The target was a Nif11 domain-containing protein from Cyanobacteriota.

Target sequence: MSKENALSFLQQAAADPELKSQVQGAEQASDLINLGETQGYAFSPDHVREAIPELKAQRSFFGDLVEAILELFSPNHDNYPATGVQPFSGDAPHR

Starting minibinder sequence: SAAARFRRRKRRLIRIVRRIVEEFLRRNGLEDDEEARRRLERVVRRLERAPPESNDEFARMYFIIKLYLFEEDLERIARRARRRRGRRRAQ

Here is the predicted structure of the unmutated complex.
Amino acid sequence: MSKENALSFLQQAAADPELKSQVQGAEQASDLINLGETQGYAFSPDHVREAIPELKAQRSFFGDLVEAILELFSPNHDNYPATGVQPFSGDAPHR
Amino acid sequence: SAAARFRRRKRRLIRIVRRIVEEFLRRNGLEDDEEARRRLERVVRRLERAPPESNDEFARMYFIIKLYLFEEDLERIARRARRRRGRRRAQ
């Protein structure tokens, strides 16, 4: 169970039309974990999160979409990457 | 409140998705490609239906994975369209 397993599974899904269709057609997030196990990959949701920067690096226009998704669903900006631009850098106390 | 803020962010995300994908389509001559348009609208409908509270960390990752695979779909469609245009140019 690892980030590498999650990454390998997703790369296989991108290359395998049948697996890609199964991932795109799944209705529940847990279906992704089950599909991974069927293909011999064990991973958790956190491993998927950790794999996303590498997926982003593989696709140039996709990166802006990934950042927008992470921003939408992030409860906070707690784990902003160091490369993330803070236009004002005034992240003072808890405001 | 948090729900209202999430809905506003969702609308913004949808606009960003449309803008980025439509730019890709324009660059590849796919502005009128029905398959590419249909796949874009499917992604948008998924985002519109995303509820704020059931969209925990795994649901977020699932949307990102679908976008990753969606980009591969668009690249496949673009390769196919280039072959069609090449055929027309050659006669």

All structures and outcomes described here were predicted by computation, and none was measured.

The first design carried the binder substitution R60W, in helix 3, and ranked worse than the start. R60 had rested against target F73 and hydrogen-bonded to its backbone. Tryptophan could not be placed reliably, so its contacts offered no explanation, and the starting sequence remained the working design.

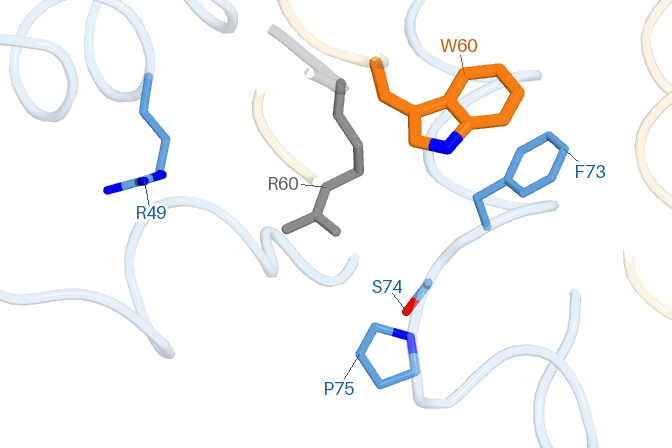
R60W near target R49, F73, S74 and P75, with the old side chain in gray, the new one in orange and target residues in blue. Each close-up shows one of several predicted models, with close polar atoms joined by dashes; a bond that most other predictions lack is treated as absent in the text.

N55K/R60W ranked far better and became the working design. Binder loop residue 55 lost its contact with target F73, while W60 lay against target P45, R49 and L70. Nearby, binder M61 exchanged target R49 for A29 and I33. Only N55K distinguished this design from the previous one, so releasing the loop contact may have let the bulky indole settle on the target.

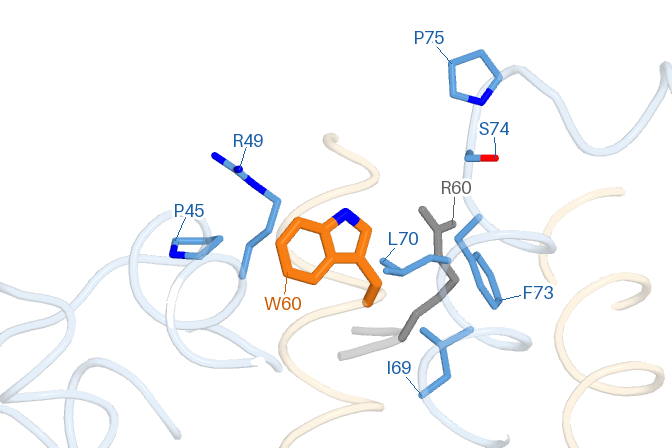
R60W among target P45, R49, I69, L70 and F73.

R18T/E71I was expected to reduce affinity sharply. Binder position 18 had no stable contact in either form. E71, in helix 3, had hydrogen-bonded to the backbone of target S60, F61 and F62, which an isoleucine side chain cannot do. I71 instead met target F62 and L65 in a shifted pose. Loss of this polar anchor was a plausible cause, although E71I was not tested alone.

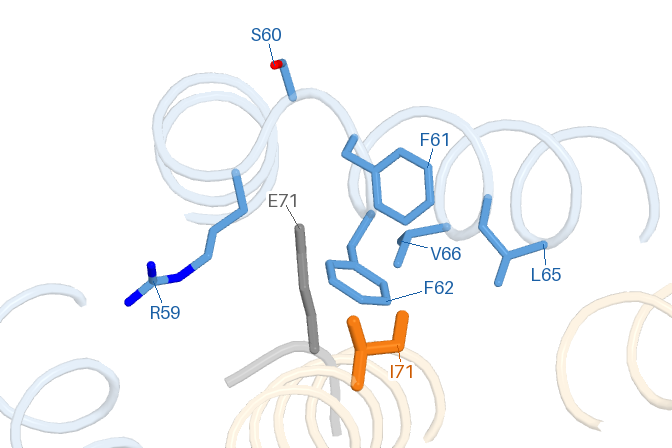
E71I beside target R59, S60, F61, F62 and L65.

With P51G/E57N, the ranking hardly moved, and the working design stood. The binder loop lost the contact of P51 with target Q28. In helix 3, N57 only grazed target A29, whereas E57 had touched target P45 and lain near the like-charged D46. Relief of that repulsion may have offset the lost contacts.

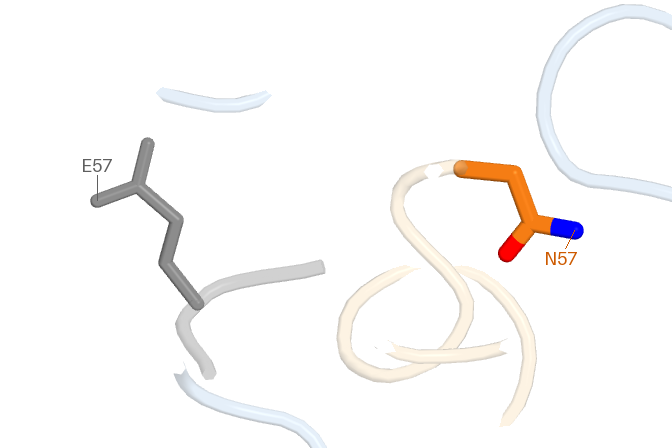
E57N, with the old binder laid onto the new pose and no target residue near enough to draw.

The single substitution E72H ranked far worse. From helix 3, E72 had formed a salt bridge with target R59. Histidine kept the contact with target A14 but offered R59 only a hydrogen bond, and binder Y68 and E71 lost hydrogen bonds to the same target loop. A negative charge at position 72 appeared important, since a new bridge from binder E75 to R59 did not compensate.

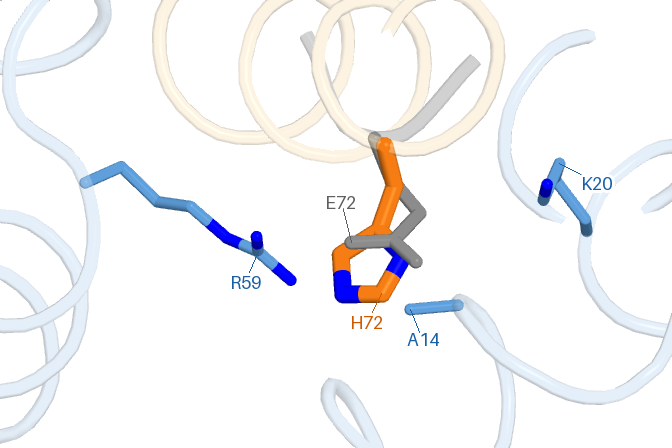
E72H with target A14, K20 and R59.

A large reduction in affinity was predicted for I20N/M61I/E71F. In helix 1, the polar N20 only brushed target F61 and L65, against which I20 had been seated. Binder residue 61 moved from target A29, I33, P45 and V48 to R49 and I52, F71 lacked the glutamate's hydrogen bonds to the target backbone, and the pose shifted. Any of the three substitutions could have contributed.

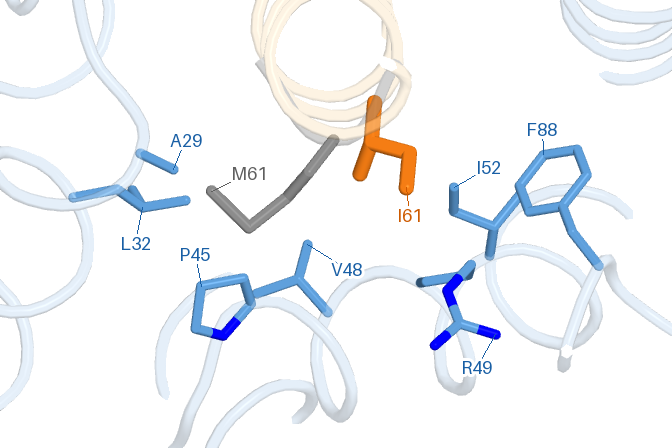
M61I amid target A29, L32, P45, V48, R49 and I52.

L13I/Y62H/L67F ranked far worse than the working design. Binder residue 13 kept target L72 but lost I69 and F73. Y62 had covered target A26 through A29 and L32, whereas the smaller histidine lay toward V23, Q24 and A26. Binder residue 67 traded target I69 for F62 and L65. The binder repositioned, and its F6, R9 and R12 lost contacts with target L72 or F73, suggesting that helix 1 was less well seated.

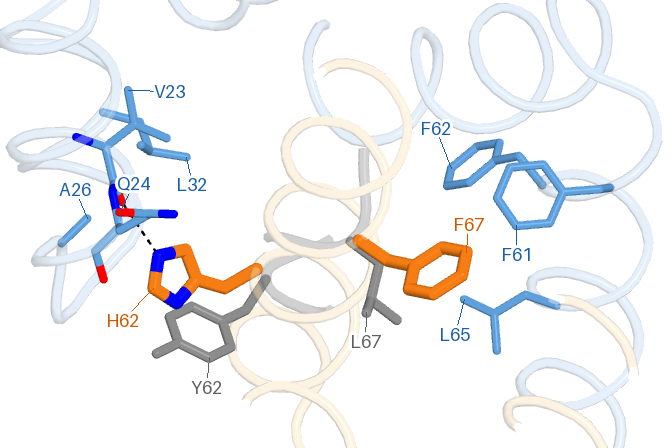
Y62H and L67F with target V23, Q24, A26, L32, F62 and L65.

For I64D, the expected outcome was greatly reduced affinity. I64, in helix 3, had contacted the nonpolar target residues I52 and I69. No dependable pose emerged for the aspartate, but the cost of burying a charge in this hydrophobic site was a likely explanation.

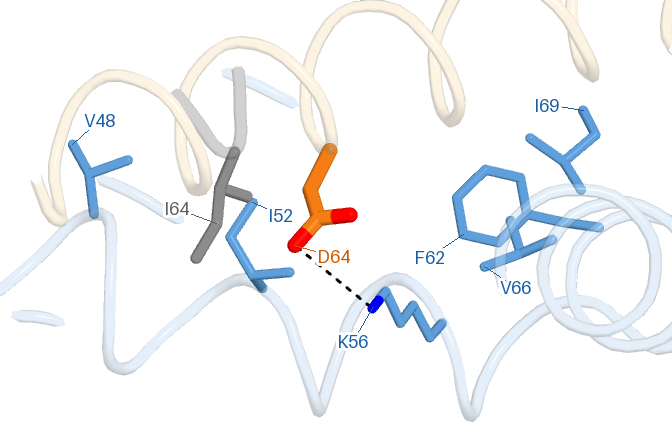
I64D surrounded by target V48, I52, K56, F62, V66 and I69.

P51K/K55S/Y68F ranked better, and all three substitutions were carried forward. K51 kept the contact with target Q28 and added a backbone-to-backbone hydrogen bond with target E27, possibly because lysine has the amide hydrogen that proline lacks. Binder residue 55 still had no lasting contact. F68 retained the ring's contacts with target L10, L55, R59 and F62 while giving up a hydrogen bond to R59. The hydroxyl therefore seemed dispensable, though the gain could not be assigned to one substitution.

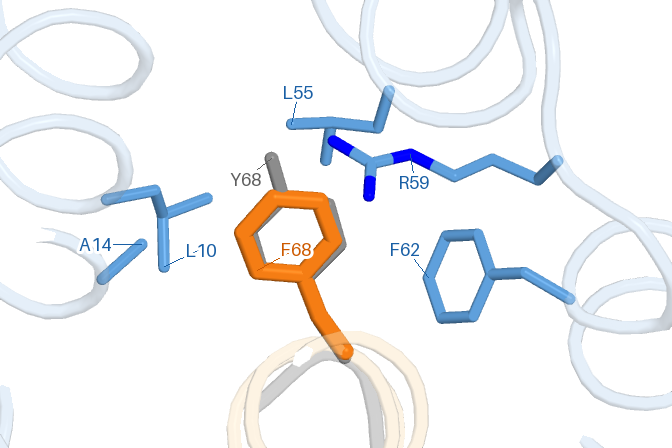
Y68F among target L10, A14, L55, R59 and F62.

E53L/A59F/R76Q ranked far worse. Binder E53 had hydrogen-bonded to the backbone of target A29, A59 had touched target F73, and R76 had sat near the like-charged target K20. The new pose was too uncertain to interpret, leaving a lost hydrogen bond at position 53 and crowding at 59 as conjectures.

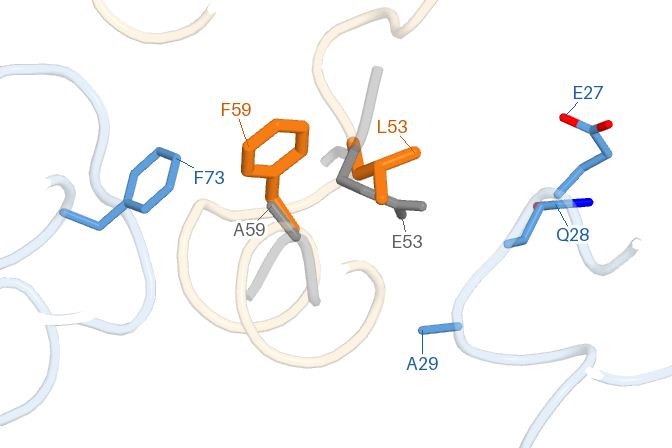
E53L and A59F near target E27, Q28, A29 and F73.

On its own, E53R was expected to reduce affinity substantially. The binder loop residue left target A29 and hydrogen-bonded to target Q28 instead. Target E27 lost both its salt bridge with binder R49 and its backbone hydrogen bond with binder K51. Glutamate thus appeared to help organize a network of contacts that the longer, oppositely charged arginine disturbed.

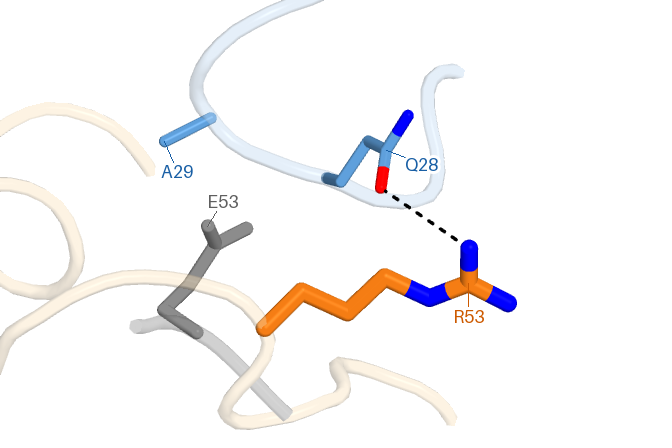
E53R beside target Q28 and A29.

W60I was expected to enhance affinity and entered the working design. Isoleucine gave up target P45, V48 and R49, kept L70 and F73, and added I69. Binder I64 and I65 now reached target V48. The compact side chain probably suited this nonpolar patch while leaving room for its neighbors in helix 3 to approach.

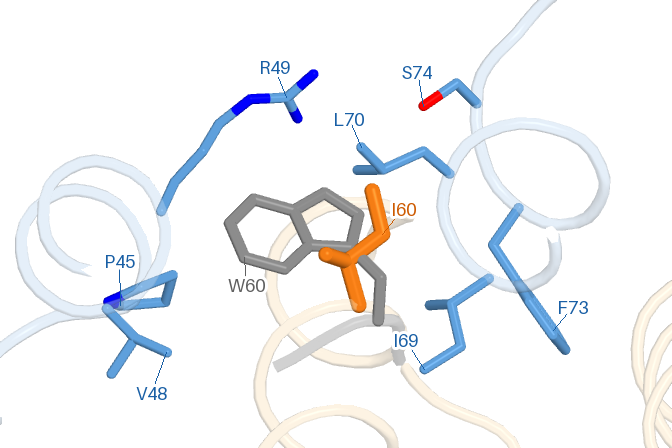
W60I with target P45, V48, R49, I69, L70 and F73.

D56P/K66Q left the ranking essentially unchanged and was not retained. Binder residue 56 moved from target F73 to P75. Q66 hydrogen-bonded to the backbone of target V23, in place of the lysine's bonds to Q24 and A26. Both looked like exchanges of comparable contacts.

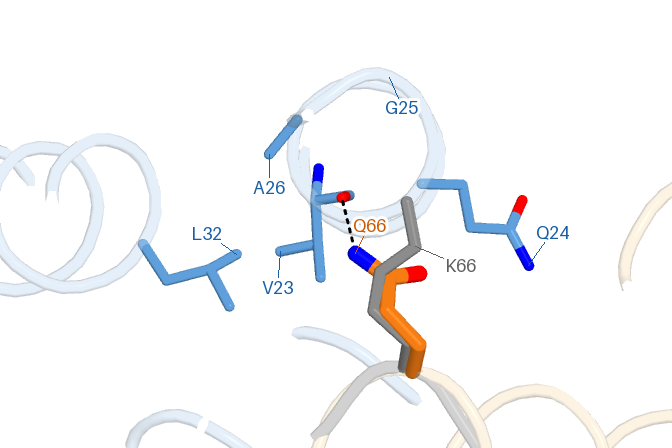
K66Q alongside target V23, Q24, G25, A26 and L32.

Little change in affinity was predicted for F58D, and the working design kept phenylalanine. Aspartate maintained contact with target A29 but lost I33 and P45. The contacts did not explain why so large a chemical change was tolerated.

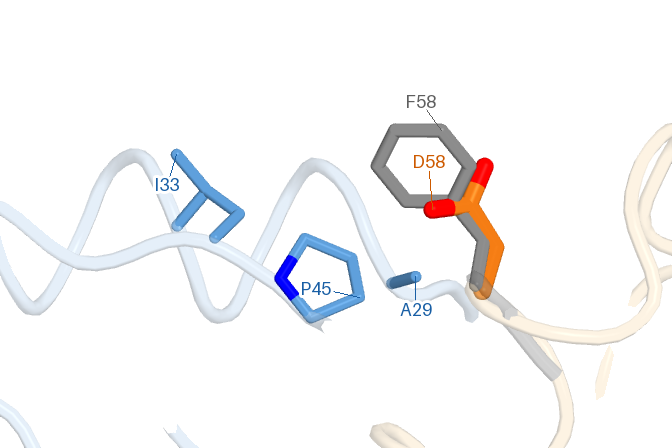
F58D near target A29, I33 and P45.

E23R/R88A ranked about level with the working design and was set aside. In helix 1, R23 formed a salt bridge with target D64 where E23 had made no consistent contact, and binder residue 88 had no regular partner in either form. The added bridge may have contributed little because water competes for surface charges.

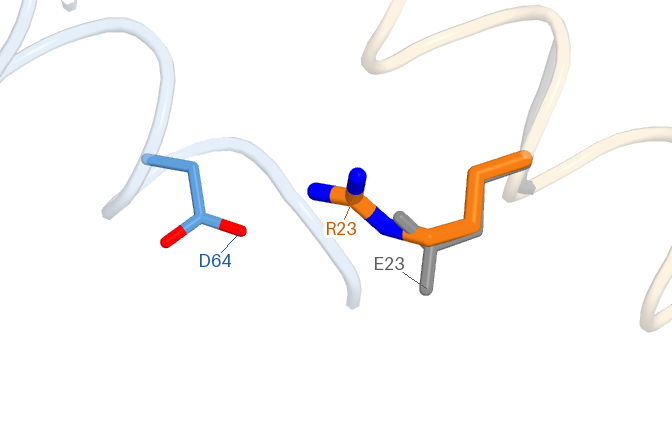
E23R and target D64, with the old binder laid onto the new pose.

V21A/D56P/E75R brought no appreciable change in rank and was not adopted. A21 only skimmed target F61, and P56 again met target P75. R75 lost the glutamate's hydrogen bond to target S60 and put a positive charge near target R59. Binder E71 regained a hydrogen bond to the backbone of target F62, which may have balanced these drawbacks.

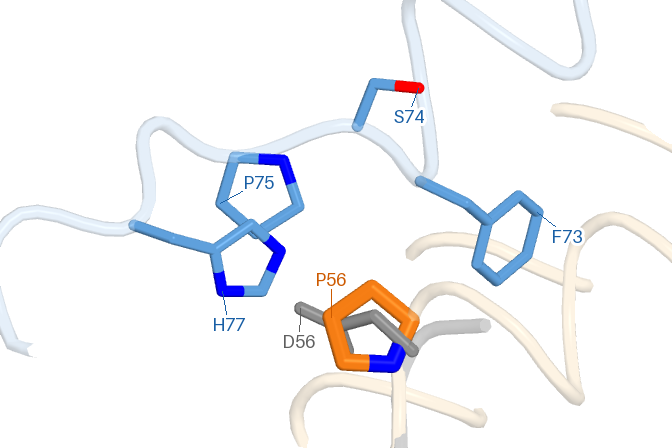
D56P next to target F73, S74, P75 and H77.

The best design overall carried P51K/N55S/R60I/Y68F relative to the start. It ranked far better than the starting minibinder, and its interface was predicted with confidence.

Final sequence: SAAARFRRRKRRLIRIVRRIVEEFLRRNGLEDDEEARRRLERVVRRLERAKPESSDEFAIMYFIIKLFLFEEDLERIARRARRRRGRRRAQ

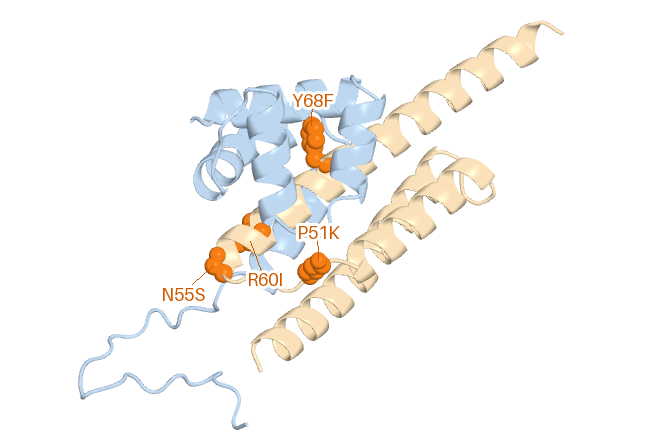
The whole final complex, with the target in pale blue, the binder in pale orange and side chains that differ from the start as orange spheres.

Taken together, the predictions favored a binder with a hydrophobic face on helix 3. Binder I60 covered target I69, L70 and F73, while M61, I64 and I65 gathered around target V48. Aromatic rings suited binder positions 62, along target A26 to L32, and 68, against target L10, L55 and F62. Helix 1 extended this surface, with L13 on target I69 and L72, and I20 on target F61 and L65.

Around this core, the predictions favored glutamate at binder positions 71 and 72, facing target R59 and the adjoining backbone. They also favored a loop in which K51 and E53 hydrogen-bonded to the backbone of target E27 and A29. They disfavored aspartate at binder position 64, arginine at 53, histidine at 72, and tryptophan at 60 while N55 remained. Hydrophobic replacements for E71 also looked unfavorable, although they were tried only alongside other substitutions. Binder positions 21, 23, 56, 57, 58, 66 and 75 tolerated the changes tried but offered no predicted gain.